Scientist: The target is UPF0122 protein Teth39_1278 from Thermoanaerobacter pseudethanolicus: MDDDFLFMTLLYDFYGALLTDKQREIFEMYYLNDYSLGEISELLDISRQGVYDTLKRAESSLEFFEEKLGLVKRHQEIMNKLDKIKKGIEIIRERERDPEILKIIEEIAREIEELNP

The starting binder is a nanobody: QVQLVESGGGLVQAGGSLRLSCAASGFTFSNYRMAWFRRAPGKEREFVAAISANGDNTYYADSVKGRFTISRDHAKNTVSLQMNSLRPEDTAVYYCAAIPKYSGRVYDKEMYDYWGQGTRVTVSA

Structure prediction before any mutation:
């Protein structure tokens, strides 16, 4: 599975509630449940072109929401920074011997874990 | 107007090599994943290989893994397919195709926006 495909499902996690009911249904069938366009067409009793058009509109809407709002990009930036901080704290924790400083380090690690469970 | 123009097809003996090229124009090349599909006589179009929009990831049908290599050149807006160790069953019309970066699975031909007219590859025994 390529990273580009997975990004579409990440957009859906953030913005899927902003799609119409039909768009969500078709998007989930294709992206989350691995139905083909033909299978969706048969199950929903609509044309293959209708399935394709609905899916393309859903995708375009999700991309538009991210273009304007940038929530996924901001989330990924925050998660990347938290991961780097976690790694730095682990190095410090492993090398520190002062019990007072270790108590502070553990408190910081706990706060980071609550942000990035 | 969008155009995908394939070249490099021809006749080759089994065990030989060919390099296909596809020149793309009329769309933002970096926003698209690129792929090669092929159609053998009497068969449906099947997936051969794809490359991610940034060029970092490649995907291959099992029948061509280890023999074919897809690449893209963002400066020239081209995608290439190096085909080595060719077999008679590789005989087909090869099509270049473009799918938006985030839209659908690379092997799902129905999700592709643009298709070339194809270039014929014939591998003789």

How does it sit?

Colleague: Mostly on its CDR3 loop. The binder's Met111 rests against the target's Tyr30, Leu37, Tyr52 and Leu55, while its Arg105, Glu110 and Asp113 form salt bridges with the target's Asp34, Arg48 and Lys56, respectively. These structures and all changes in binding are predictions, not measurements.

Numbering is sequential along each chain, not by an antibody scheme. Residues I name from 99 upward are the binder's; lower numbers are the target's unless I say otherwise. Each variant is compared with the reference, the best design so far.

Scientist: What does methionine 111 to glutamate do?

Colleague: Predicted affinity decreases sharply. Methionine occupies a largely hydrophobic patch, where burying a charge is probably costly, and the variant has no reliable pose.

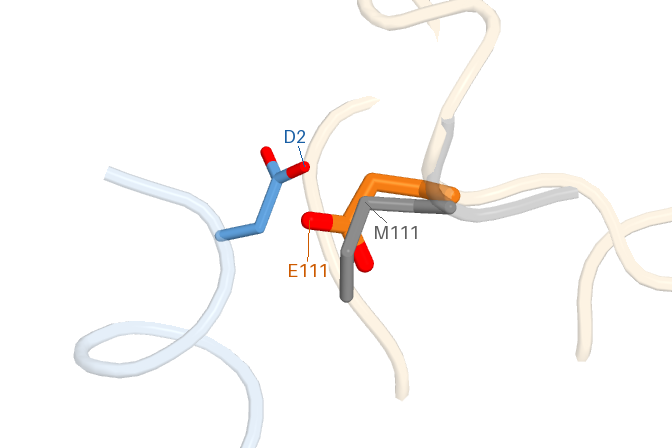
Methionine 111 to glutamate, with the old binder overlaid on the new pose, the old side chain gray, the new orange and target Asp2 blue. Throughout, dashed lines are the polar contacts of just the one model drawn; the description keeps to bonds found in a majority of the models.

Scientist: And serine 103 to asparagine?

Colleague: Predicted affinity is essentially unchanged, so serine stays. Its hydrogen bonds to Lys56 and Glu59 become bonds to Glu59 and Glu63, apparently an even trade alongside shifts elsewhere.

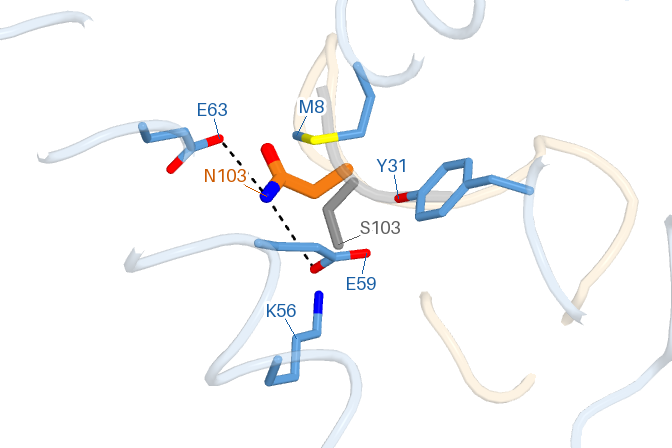
Serine 103 to asparagine, with target Lys56, Glu59 and Glu63.

Scientist: What about serine 103 to tyrosine with aspartate 108 to methionine?

Colleague: The predicted effect is strongly negative. The pair removes the side chains that hydrogen-bond to Lys56, Glu59 and Tyr30, and no dependable pose emerges. Neither mutation can be blamed individually.

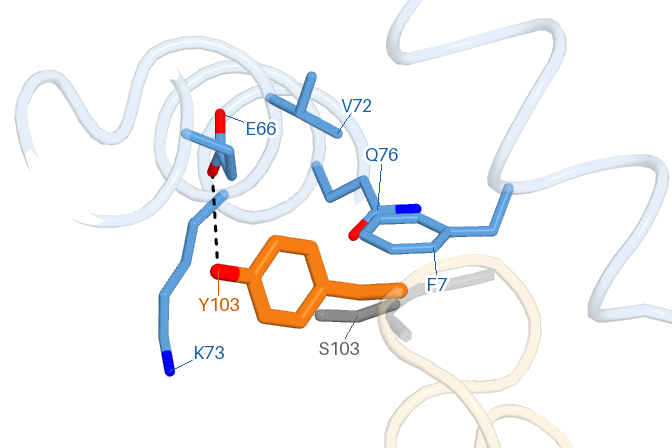
Serine 103 to tyrosine, overlaid on the new pose near target Phe7, Glu66 and Lys73.

Scientist: Lysine 101 to glycine, together with tyrosine 102 to phenylalanine?

Colleague: That is predicted to weaken binding. Glycine gives up lysine's packing against Asp4. Phenylalanine still meets Asp4 and Phe7, but loses Met8 and the backbone hydrogen bond to Tyr31. Either change could be responsible.

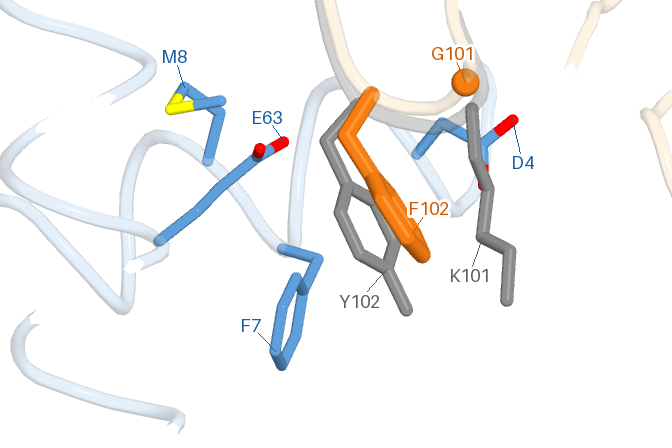
Lysine 101 to glycine and tyrosine 102 to phenylalanine, with target Asp4, Phe7 and Met8.

Scientist: How does glycine 104 to phenylalanine fare?

Colleague: Predicted affinity is lower. The ring reaches Phe5, Met8 and Tyr31, but glycine's backbone hydrogen bond to Tyr31 disappears, as does the bond from the binder's Ala53 to Asp4. The extra packing seems not to repay the disturbance.

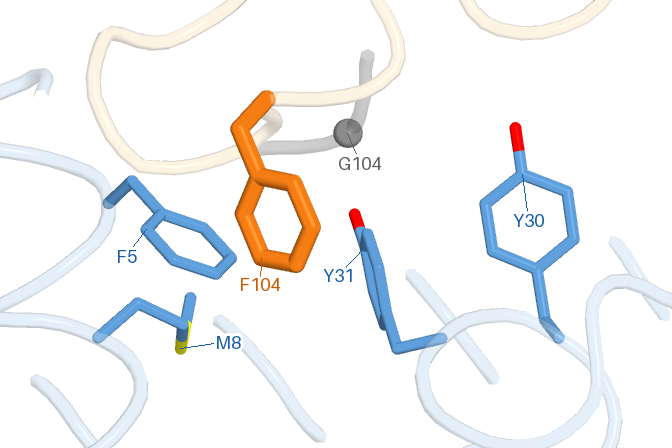
Glycine 104 to phenylalanine, with target Phe5, Met8 and Tyr31.

Scientist: And aspartate 113 to glutamate?

Colleague: Predicted affinity increases, and this becomes the reference. The salt bridge to Lys56 persists, and the binder's Arg105 gains a hydrogen bond to the backbone of Tyr35. The longer side chain may let the charges pair more comfortably.

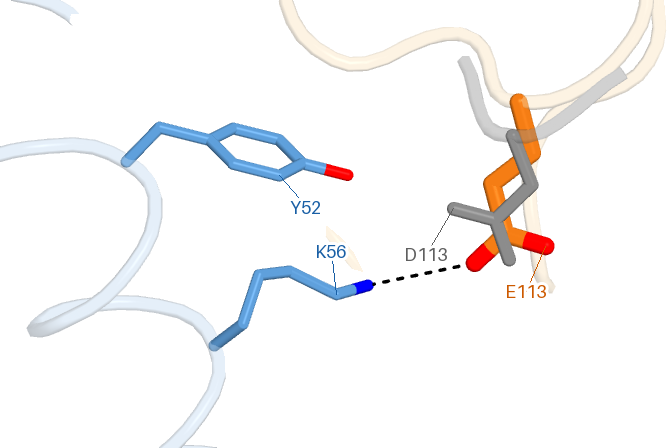
Aspartate 113 to glutamate, with target Tyr52 and Lys56.

Scientist: What of glycine 104 to isoleucine plus glutamate 110 to valine?

Colleague: The variant is much less likely to bind, by the model, and cannot be placed confidently. A branched residue may crowd the backbone's approach to Tyr31, and valine cannot replace the salt bridge to Arg48. Their effects are not separated here.

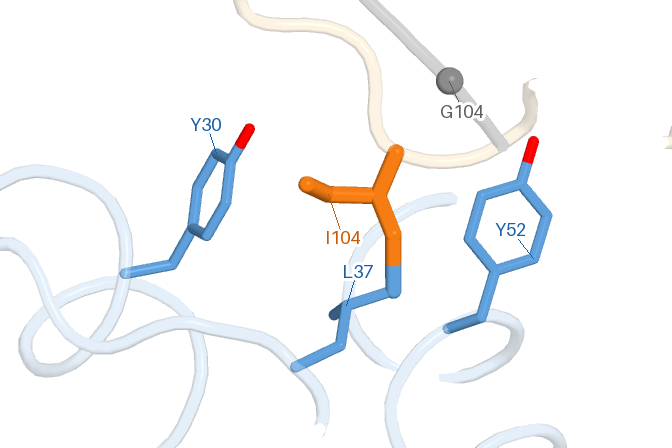
Glycine 104 to isoleucine, overlaid on the new pose near target Tyr30, Leu37 and Tyr52.

Scientist: Glutamate 110 to glutamine?

Colleague: The predicted effect is negative. Glutamine still lies against Leu37 but loses the Arg48 salt bridge, and the binder's Met111 slips from Tyr30 and Leu55. Since the shape hardly changes, the charge probably matters.

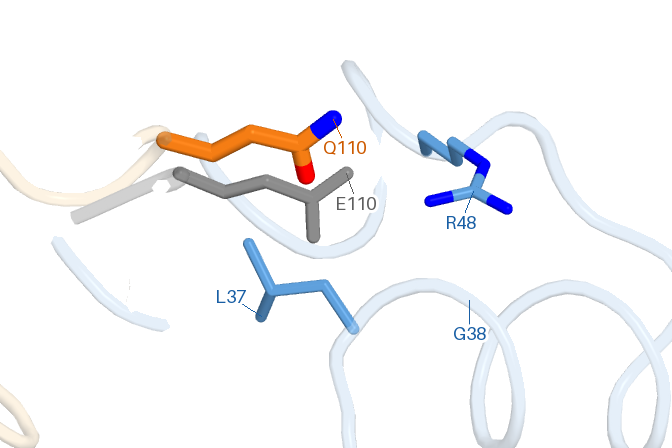
Glutamate 110 to glutamine, with target Leu37, Gly38 and Arg48.

Scientist: What happens with lysine 101 to proline?

Colleague: Predicted affinity decreases. Lysine lies against Asp4, whereas proline only grazes it and Glu63. The bridge from the binder's Glu113 to Lys56 also goes, perhaps because proline's rigid backbone reshapes the loop.

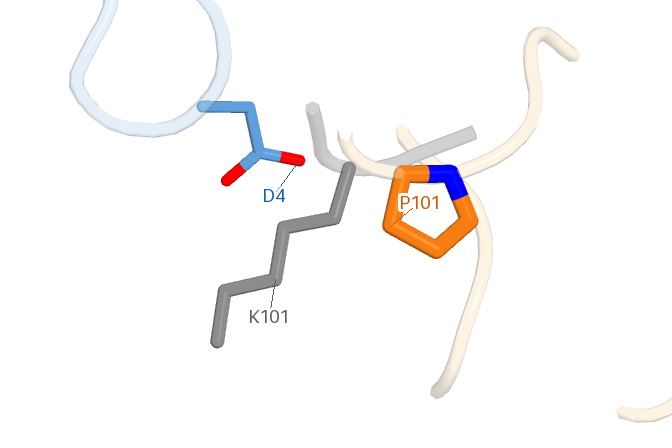
Lysine 101 to proline, with target Asp4.

Scientist: And isoleucine 99 to alanine with lysine 101 to arginine?

Colleague: This is predicted to strengthen binding, and both mutations enter the reference. Arginine keeps the packing against Asp4 and adds a salt bridge, its flat guanidinium group being well suited to a carboxylate. The binder's Arg33 meanwhile lets go of Asp2 and Asp4. Position 99 has no consistent target contact either way, but this variant alone cannot divide the credit.

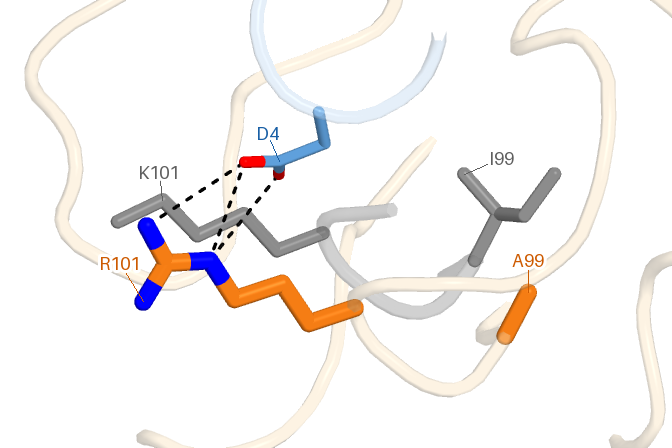
Isoleucine 99 to alanine and lysine 101 to arginine, with target Asp4.

Scientist: Aspartate 108 to phenylalanine?

Colleague: Predicted affinity is far lower, with no trustworthy pose. Aspartate hydrogen-bonds to Tyr30; phenylalanine's side chain cannot, and may also be too bulky.

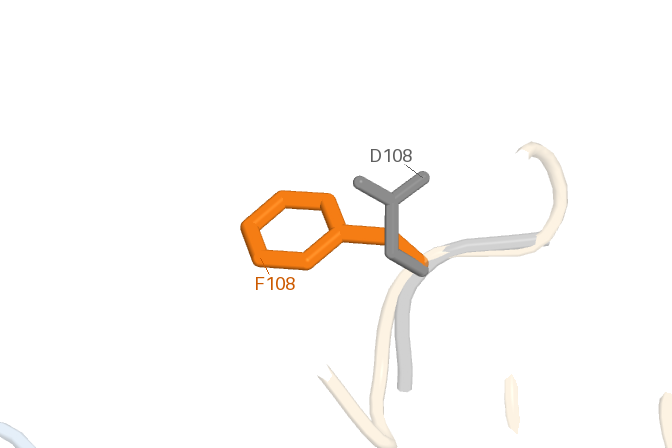
Aspartate 108 to phenylalanine, overlaid on the new pose, with no target residue near enough to draw.

Scientist: How about tyrosine 102 to asparagine and arginine 105 to phenylalanine?

Colleague: Together they are predicted to weaken binding greatly. Tyrosine lies against Asp4, Phe7, Met8 and Glu63, while arginine bridges to Asp34 and hydrogen-bonds to the backbones of Tyr30 and Tyr35. The replacements probably cannot fill those roles, though the pose is too uncertain to say what survives.

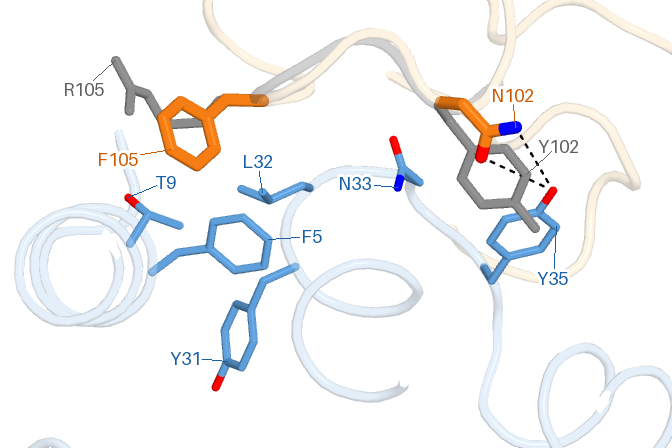
Tyrosine 102 to asparagine and arginine 105 to phenylalanine, overlaid on the new pose near target Phe5, Tyr31 and Tyr35.

Scientist: What does arginine 101 to lysine do, keeping Ala99?

Colleague: Predicted affinity decreases. Lysine still meets Asp4, but without the salt bridge. This isolates a benefit from arginine and suggests that its geometry matters beyond its positive charge.

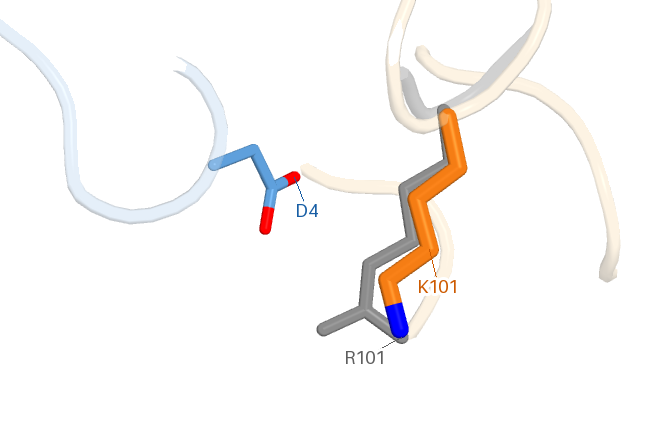
Arginine 101 to lysine, with target Asp4.

Scientist: And the binder's asparagine 57 to glycine, in CDR2, with arginine 101 to proline?

Colleague: By the model, that is less likely to bind. Asparagine only brushes Asp3, and glycine makes no lasting contact. Proline loses the packing and salt bridge with Asp4, plausibly the larger cost, although the pair leaves that open.

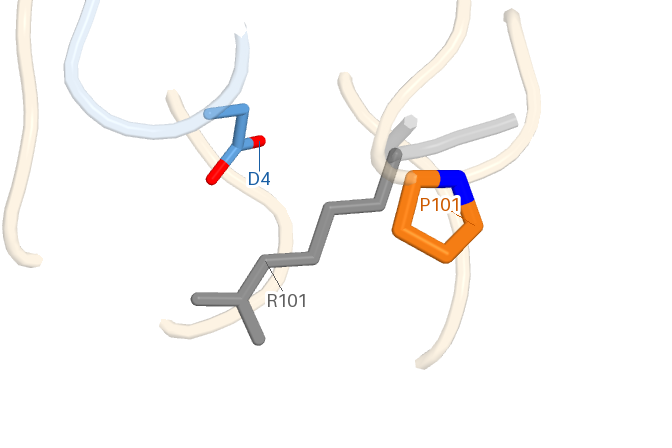
Arginine 101 to proline, with target Asp4.

Scientist: Arginine 101 to serine?

Colleague: The predicted effect is negative. Serine scarcely reaches Asp4. The binder's Arg33 takes over the salt bridge, but that apparently does not compensate.

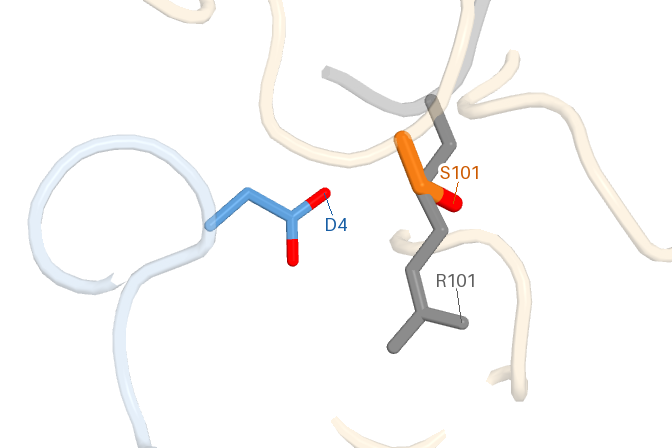
Arginine 101 to serine, with target Asp4.

Scientist: What about glutamate 113 to tryptophan?

Colleague: Predicted affinity decreases steeply, and no convincing pose remains. In this reference glutamate merely skims Tyr52, so its contacts do not explain so large a loss. Added bulk or lost charge may be involved.

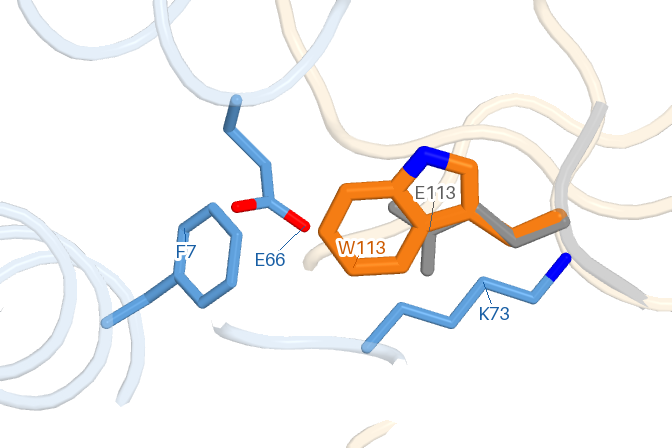
Glutamate 113 to tryptophan, overlaid on the new pose near target Phe7, Glu66 and Lys73.

Scientist: And methionine 111 to leucine?

Colleague: Predicted affinity is much lower. Leucine keeps methionine's contacts with Tyr30, Tyr52 and Leu55 and adds Leu37, so local contacts do not explain it. Elsewhere, the binder's Tyr59 and Ser103 lose hydrogen bonds to Asp2 and Lys56. Perhaps branched leucine seats the loop differently from flexible methionine.

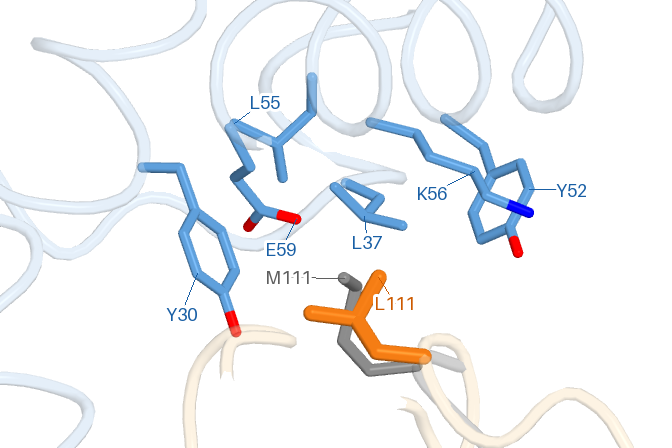
Methionine 111 to leucine, with target Tyr30, Leu37, Tyr52 and Leu55.

Scientist: Valine 106 to histidine?

Colleague: The predicted effect is positive, making this the reference. Valine simply rests against Asp2, whereas histidine hydrogen-bonds to it, probably a better match for an acidic neighbor. Other hydrogen bonds shift too: Ser103 regains Glu59, while the binder's Tyr59 loses its bond to Asp2.

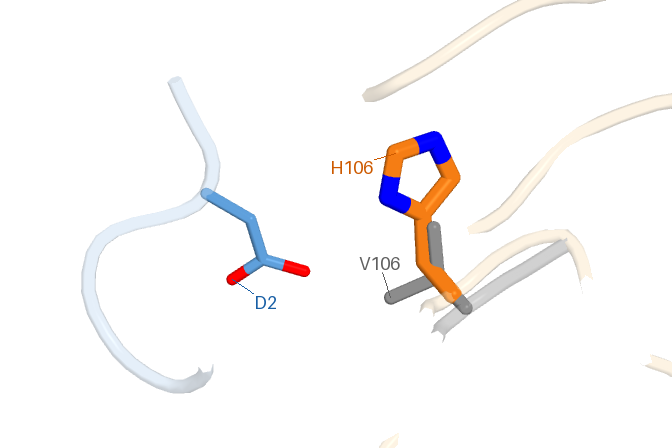
Valine 106 to histidine, with target Asp2.

Scientist: How does serine 103 to asparagine fare with arginine 105 to tryptophan?

Colleague: It is predicted to weaken binding severely, leaving the pose unresolved. Serine bonds to Lys56 and Glu59, but asparagine alone is tolerated in the starting design. Suspicion therefore falls on tryptophan, which cannot reproduce arginine's salt bridge to Asp34.

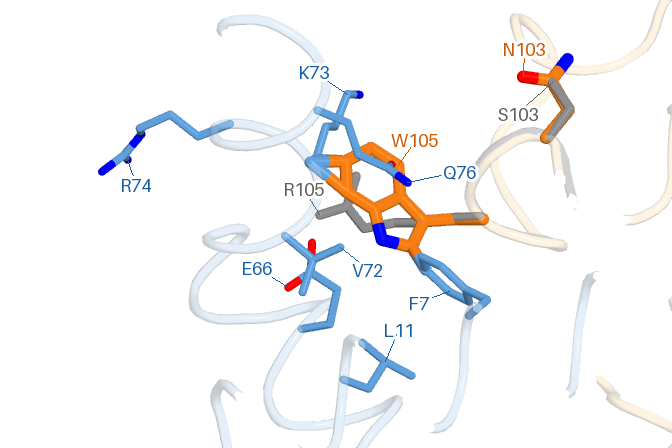
Serine 103 to asparagine and arginine 105 to tryptophan, overlaid on the new pose near target Phe7, Leu11 and Glu66.

Scientist: Which design is best overall?

Colleague: The one carrying Ala99, Arg101, His106 and Glu113. Its predicted affinity is far higher than the starting design's, with moderate confidence in the modelled interface. Its sequence is: QVQLVESGGGLVQAGGSLRLSCAASGFTFSNYRMAWFRRAPGKEREFVAAISANGDNTYYADSVKGRFTISRDHAKNTVSLQMNSLRPEDTAVYYCAAAPRYSGRHYDKEMYEYWGQGTRVTVSA

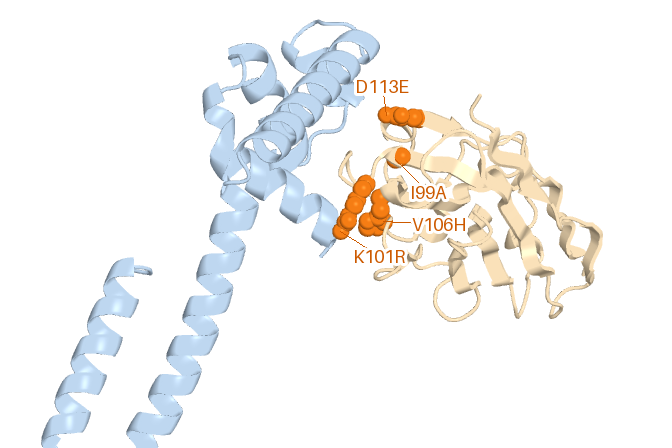
The final complex, with the target pale blue, the binder pale orange and the changed side chains as orange spheres.

Scientist: So what does this target want from a binder?

Colleague: The predictions favor a CDR3 that combines a hydrophobic anchor with matched polar partners. Flexible Met111 sits against the target's Tyr30, Tyr52 and Leu55. Arg101 and His106 suit its acidic Asp4 and Asp2, and Arg105 pairs with Asp34. Acidic side chains at 110 and 113 meet Arg48 and Lys56, while Asp108 hydrogen-bonds to Tyr30. The predictions also favor keeping tyrosine at 102, a small hydrogen-bonding residue at 103 and glycine at 104.

They argue against large rings at 104, 108 or 113, neutralizing 110, shortening Arg101, or exchanging Met111 for an acid or even for leucine.